Scientist: The target is a Clostridium N-acetylmuramoyl-L-alanine amidase family protein, possibly one domain of it: MKIGIDINDSVISNQIKEKLKDYEYQVVDICLKNIRSIGEEVFRKAILVNASRLDFFLSIKILEKENSIKIYYEENGLSKKISYEILKKLKELQLKDISLENGEDFYLIKNTDVPTILIKINLKALNINKEILGQKIIECIKCIDNIS

The starting minibinder is: GLSREERRREAREFLDEFYELLALQWQGMPRDRSRYSPPVRRFLSMSTEERRAESRRLLRELFPELAAAQ

Predicted structure:
Amino acid sequence: MKIGIDINDSVISNQIKEKLKDYEYQVVDICLKNIRSIGEEVFRKAILVNASRLDFFLSIKILEKENSIKIYYEENGLSKKISYEILKKLKELQLKDISLENGEDFYLIKNTDVPTILIKINLKALNINKEILGQKIIECIKCIDNIS
Amino acid sequence: GLSREERRREAREFLDEFYELLALQWQGMPRDRSRYSPPVRRFLSMSTEERRAESRRLLRELFPELAAAQ
Repeated sequence: MKIGIDINDSVISNQIKEKLKDYEYQVVDICLKNIRSIGEEVFRKAILVNASRLDFFLSIKILEKENSIKIYYEENGLSKKISYEILKKLKELQLKDISLENGEDFYLIKNTDVPTILIKINLKALNINKEILGQKIIECIKCIDNIS
Repeated sequence: GLSREERRREAREFLDEFYELLALQWQGMPRDRSRYSPPVRRFLSMSTEERRAESRRLLRELFPELAAAQ
């Protein structure tokens, strides 16, 4: 399985990349450097995702101001099933206020040609250990591989 | 048709407006489609495949070094 990741936390991103490579997954880091605007970043990430021949794409944005976890999915195809697996694993951390939301209004979800999940999460407000979160995401990816 | 310089200028003007729209969307702010310029409205009315093709053309036009690296 070939996986695109875009995680704005280096600890979590590096953990996931290293562990997935140990499990012999192909991992592509969809990270853009020196981008001047959020809009340009989103636009160019969609192009890079579509050029990378991925099986699916996971974007995690660690935020300072959100008090909940929002998982955005694409209604069609595998994206919705993936979002339910992520929700299931995150609930094992006994977290509250996790929502699944249709992400059709997000350019990154609507304009990528592979199953795409966007997660917005505030680790500090939710008191989540980064390594524990990273391990749960790795477990989700392994479960997702069994669905395909 | 348009010269290379004119195509690059038009692409840059389109992207400047479009980047602002994407930033508002990313922040969860409401969008009023009646405020978009004709080029942006046309792009948004394309099929997903057409938008991907147009996005690749814009990338090649304005960022040839990135397109070559892909």

Where do they meet?

Colleague: The binder's first and third helices surround target Phe43, Ile47 and Tyr107, while binder Trp26 reaches target Ile38 and Phe106. These structures are computed rather than measured, so read every binding effect as a prediction.

Scientist: Call the best design so far the parent. Would Y19R strengthen its binding?

Colleague: No, predicted binding weakens sharply. In the first helix, Tyr19 lies against target Gly39, Glu40 and Phe43, and the mutant has no reliable pose. Arginine might pair with that glutamate, but probably cannot replace the ring's packing.

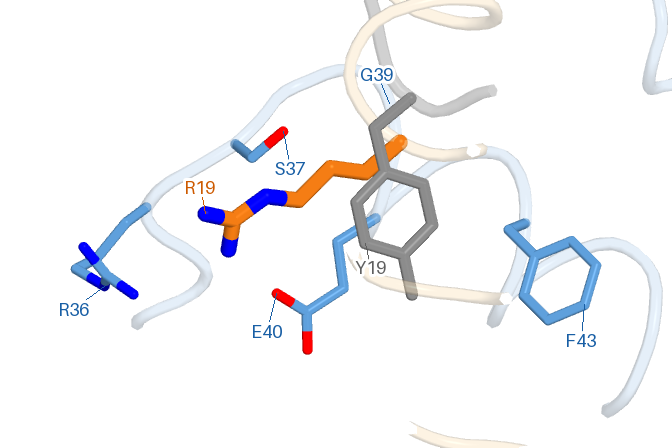
Y19R near target Gly39, Glu40 and Phe43, with the old side chain gray, the new orange and target residues blue. Dashes in these pictures mark polar contacts in a single prediction; the text counts only contacts that most of the models share.

Scientist: What do F18W, Y19M, Q27M and R31K do to the interaction?

Colleague: They are predicted to loosen it greatly, leaving the binder's placement uncertain. Binder Phe18 and Tyr19 both touch target Phe43, whereas Gln27 and loop residue Arg31 contribute little contact. I suspect the ring replacements, though neither is isolated.

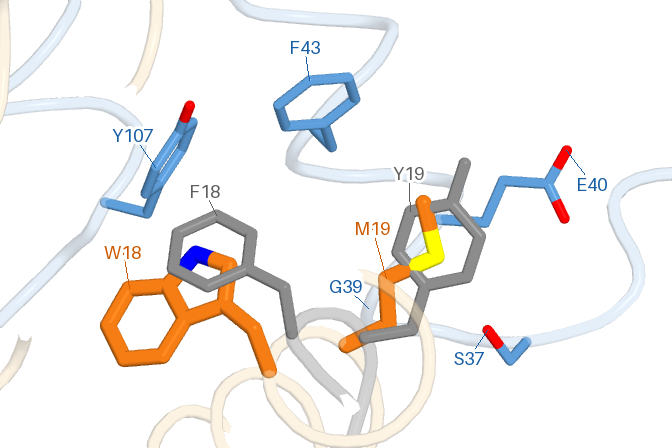
Y19M and F18W beside target Glu40, Phe43 and Tyr107.

Scientist: Up, down or flat: how does the W26M, R52L, S55L mutant affect binding?

Colleague: Down, in the prediction, with no dependable pose. Trp26 normally spreads across target Ile38, Val42, Phe106 and their neighbors, which methionine may cover poorly. The third-helix leucines also cannot make the side-chain hydrogen bonds to target Thr112 and Tyr107.

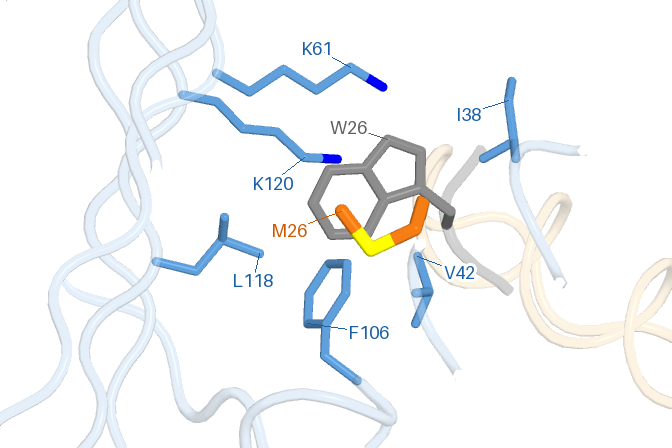
W26M among target Ile38, Val42, Phe106 and Lys120.

Scientist: Following L22A, R52Y and L66E, how does the binder compare with the parent?

Colleague: It is expected to bind worse, and its new contacts are unresolved. First-helix Leu22 covers target Gly39, Phe43 and Tyr107, so alanine could leave a gap. Replacing binder Arg52, beside target Asp113, or peripheral Leu66 may also matter.

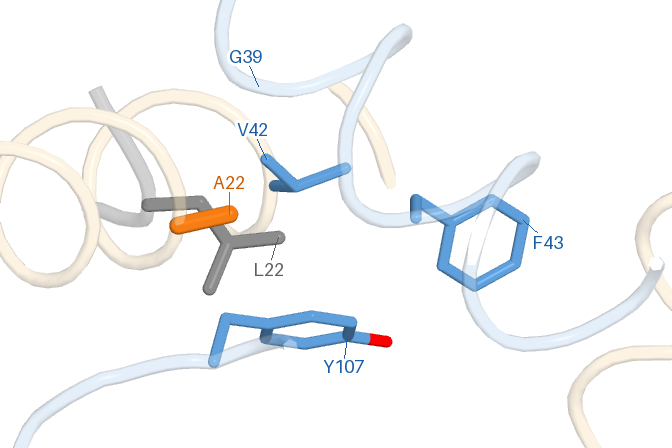
L22A facing target Gly39, Phe43 and Tyr107.

Scientist: If the binder carried just L22T, would binding get stronger?

Colleague: No, modelled binding weakens, and no clear arrangement emerges. Threonine is shorter and more polar than leucine, probably a poor match for the rings of target Phe43 and Tyr107.

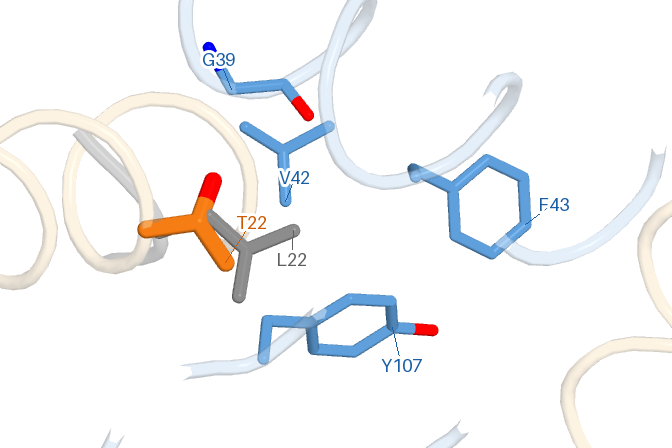
L22T facing target Gly39, Phe43 and Tyr107.

Scientist: Say what L15W, A23V, Q25M and F63L do to the interaction.

Colleague: They loosen the predicted interaction severely. Methionine cannot keep Gln25's hydrogen bond to the backbone of target Asp105, and tryptophan may crowd Leu15's spot on target Phe43. Without a trustworthy pose, the four effects remain entangled.

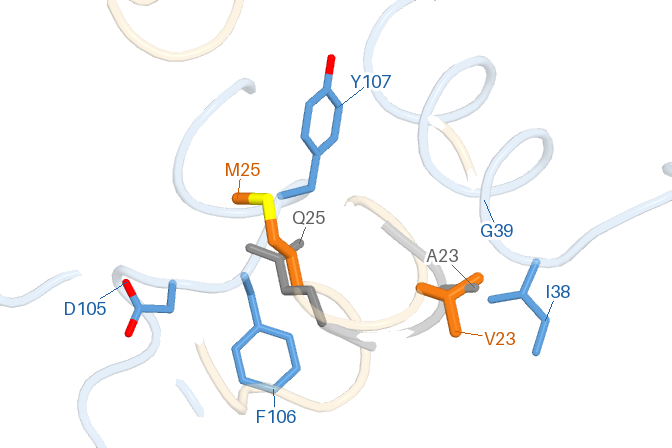
Q25M and A23V with target Ile38, Gly39 and Asp105.

Scientist: Up, down or flat for F18Y, Y19E, A23S and Q25E?

Colleague: Far down, by prediction, with no settled placement. These make the first helix more polar and put acids where the parent touches target Glu40 and Asp105, so repulsion plausibly compounds lost packing.

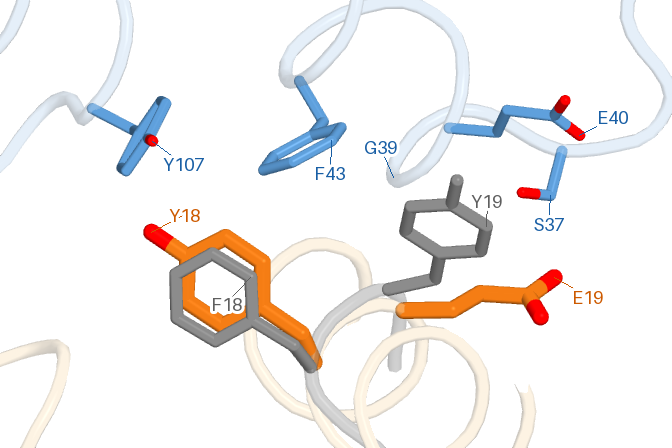
Y19E and F18Y laid onto the parent's pose, near target Glu40, Phe43 and Tyr107.

Scientist: How does the L59I mutant compare with the parent?

Colleague: It is predicted to bind comparably. Third-helix Leu59 touches target Ile47; isoleucine keeps that contact and adds target Phe43. Either hydrophobic shape seems adequate, and the starting design remains the parent.

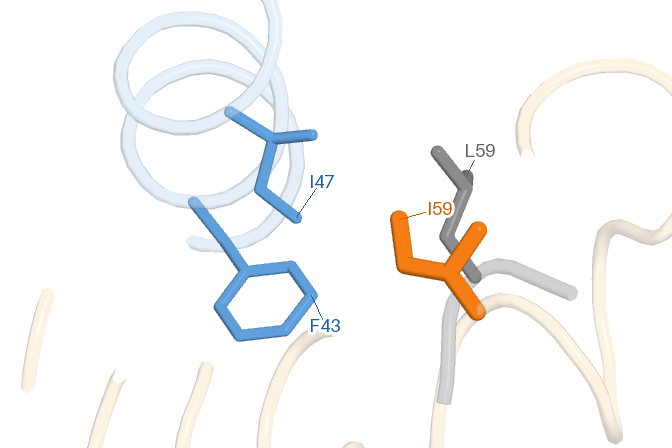
L59I beside target Phe43 and Ile47.

Scientist: Would S55A make binding stronger?

Colleague: Yes, much stronger in the prediction. Third-helix Ser55 sits against target Phe43 and Ile47 and hydrogen-bonds to target Tyr107. Alanine keeps the packing without the bond. Burying a hydroxyl in this greasy spot probably costs more than the bond repays. This mutant becomes the parent.

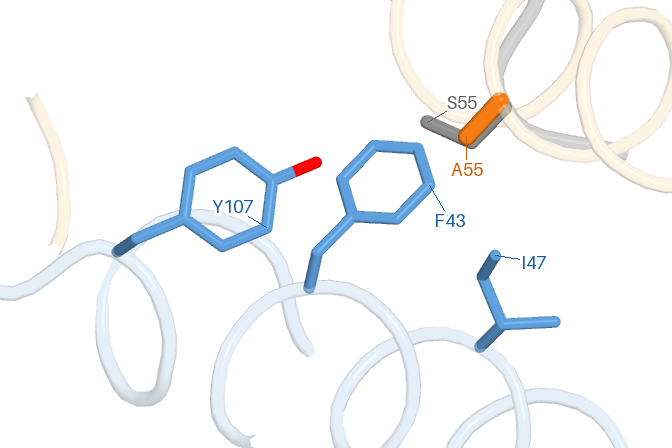
S55A among target Phe43, Ile47 and Tyr107.

Scientist: What do L15K, Y19Q, A23L and Q27N do to the interaction?

Colleague: They are expected to loosen it drastically, and the bound geometry is unclear. Binder Leu15 and Tyr19 both shelter target Phe43, a job lysine and glutamine probably do poorly. The other two positions only graze the target around Ile38.

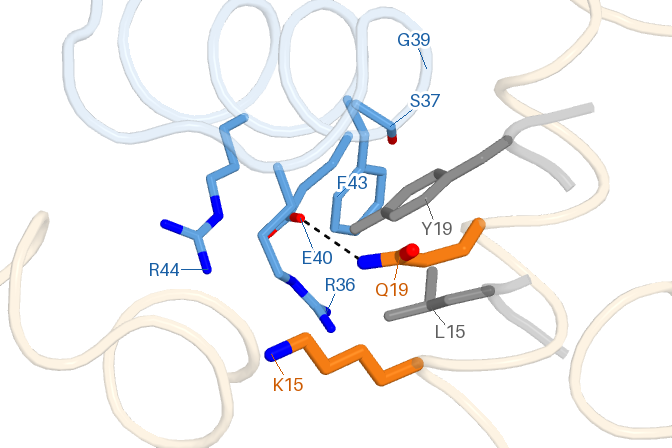
Y19Q and L15K near target Glu40, Phe43 and Arg44.

Scientist: Is binding up, down or flat with L15V, A55P, L58I and Q70R?

Colleague: Predicted binding is steeply down, without a credible pose. Proline could distort the third helix where Ala55 meets target Phe43 and Ile47, although binder positions 15 and 58 border the same phenylalanine and may share the blame.

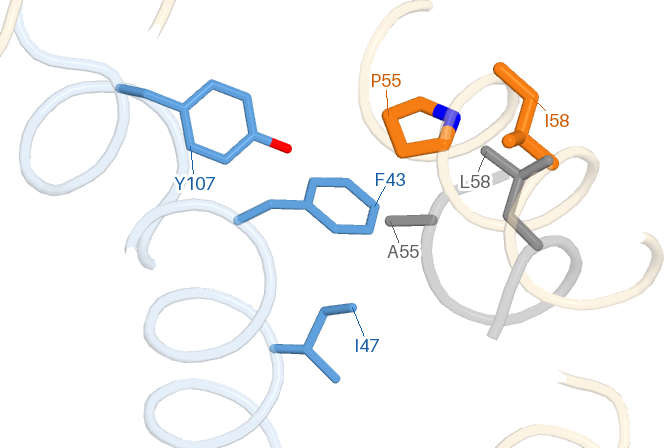
A55P and L58I with target Phe43, Ile47 and Tyr107.

Scientist: After F18L, Y19F, Q27K and T48S, how does the binder compare with the parent?

Colleague: It is predicted to bind better, and all four carry forward. Phe19 retains tyrosine's contacts, suggesting the hydroxyl is dispensable. Leu18 keeps target Phe43 but leaves target Tyr107, which the binder's own Phe43, in the second helix, now touches. Binder Leu58 also settles against target Phe43, while Lys27 and Ser48 remain marginal. No single mutation can take the credit.

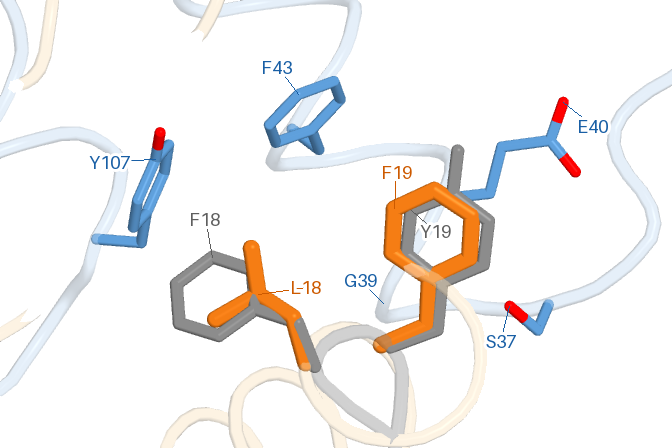
Y19F and F18L beside target Glu40, Phe43 and Tyr107.

Scientist: Would L15E, L22V, R51K and Q70N strengthen binding?

Colleague: No, computed binding falls heavily, and the pose is uncertain. Glutamate brings charge to Leu15's contact with target Phe43, and valine may not span Leu22's reach across target Val42, Phe43 and Tyr107. Either could undermine the hydrophobic center.

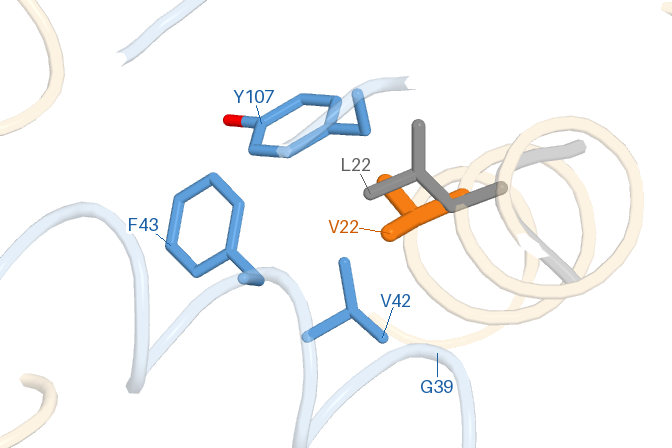
L22V facing target Val42, Phe43 and Tyr107.

Scientist: Say what S45D, R51V and Q70V do to the interaction.

Colleague: They tighten the modelled interaction, giving a new parent. Third-helix Arg51 hydrogen-bonds to target Asn111 but lies near positively charged target Lys110. Valine instead nestles against target Tyr107 and Asn111, plausibly relieving repulsion. Binder Val70 also reaches target Ala51, and binder Ser48 gains a hydrogen bond to the Lys110 backbone, so the benefit may be shared. Binder Asp45 makes no lasting contact.

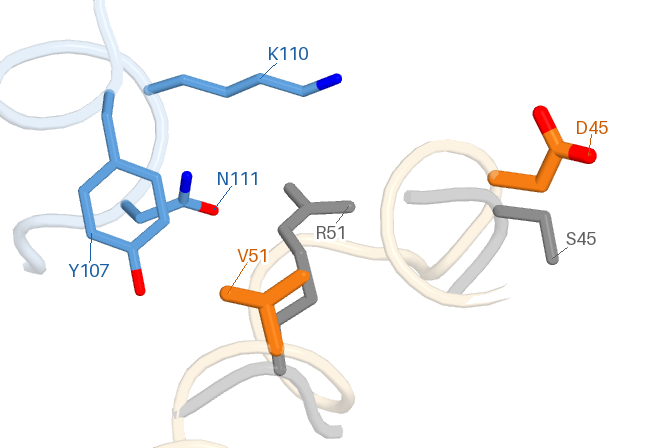
R51V and S45D, with target Tyr107, Lys110 and Asn111.

Scientist: Up, down or flat for L15I, L22F, A23G and L66Q?

Colleague: Far down, as predicted. Phe22 adds target Gly39 and Phe43 to leucine's contacts, and Gln66 hydrogen-bonds to target Arg44. However, binder Leu18 loses target Phe43, and binder Gln25 loses its packing against Asp105 and its bond to the Tyr107 backbone. The larger ring may displace its neighbors, or glycine may destabilize the helix.

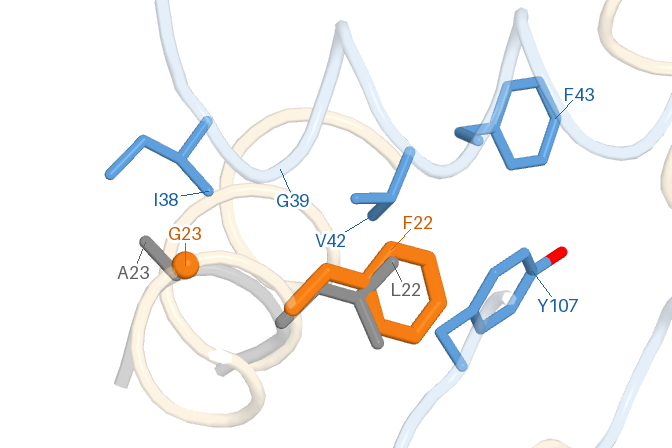
L22F and A23G near target Gly39, Val42, Phe43 and Tyr107.

Scientist: With W26M, F43W and L59I, how does the binder compare with the parent?

Colleague: It is predicted to bind much worse. Met26 keeps the backbone hydrogen bond to target Lys120 and picks up Leu118, but loses packing against target Lys61, Leu63 and Lys120. Binder Trp43 and Ile59 both gain target Phe43. Since L59I alone makes little difference in the starting design, I suspect the lost Trp26 ring or the bulkier Trp43.

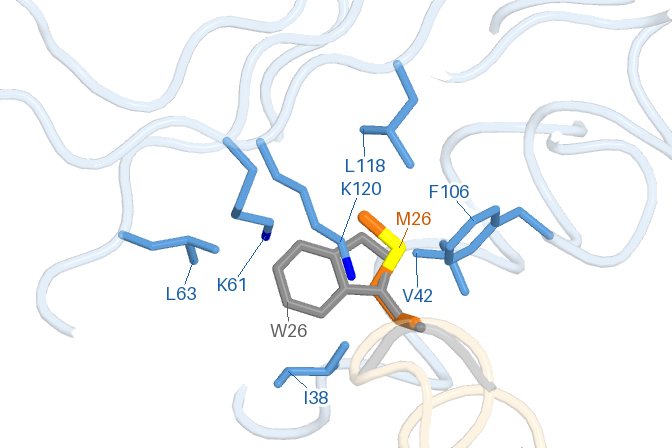
W26M among target Ile38, Lys61, Leu63, Phe106 and Lys120.

Scientist: If the binder carried S48Y, would binding get stronger?

Colleague: No, it is expected to weaken greatly, with no convincing pose. Third-helix Ser48 hydrogen-bonds to the backbone of target Lys110, and tyrosine is probably too large to preserve that close approach.

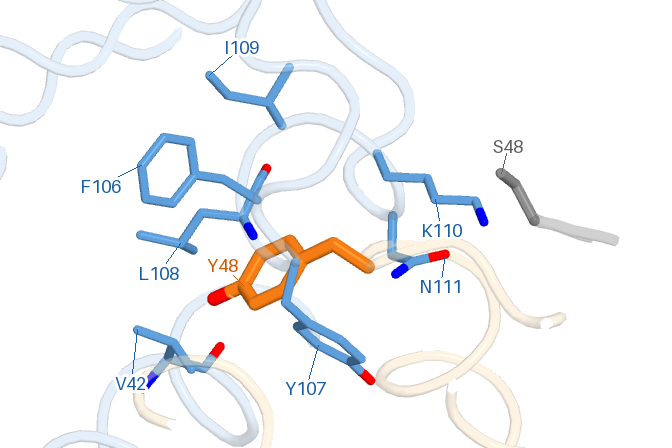
S48Y laid onto the parent's pose, near target Tyr107, Lys110 and Asn111.

Scientist: Which design comes out best overall?

Colleague: The one carrying F18L, Y19F, Q27K, S45D, T48S, R51V, S55A and Q70V, predicted to bind far better than the start: GLSREERRREAREFLDELFELLALQWKGMPRDRSRYSPPVRRFLDMSSEEVRAEARRLLRELFPELAAAV

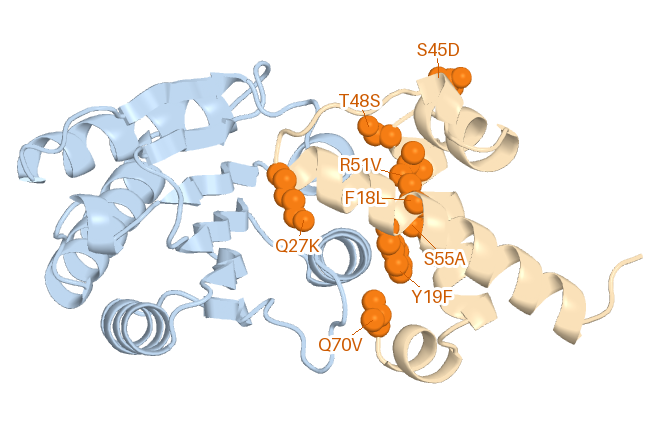
The final complex, with the target pale blue, the binder pale orange and side chains that differ from the start as orange spheres.

Scientist: What does this target want from a binder?

Colleague: The predictions favor a fitted hydrophobic surface around target Phe43, Ile47 and Tyr107. On the binder, that means leucines at 15, 18, 22 and 58, an aromatic ring at 19, leucine or isoleucine at 59, and alanine at 55, the clearest single gain. Around that center they favor broad Trp26, hydrogen bonds from Gln25 and small Ser48 to the target backbone, and nonpolar Val51, though much of this evidence comes from combined mutations.

They argue against charge at binder positions 15 and 19, shorter side chains at 22, bulk at 48 and proline in the third helix. Added contacts alone are a poor guide, since they can come at the expense of the fit the first helix already has.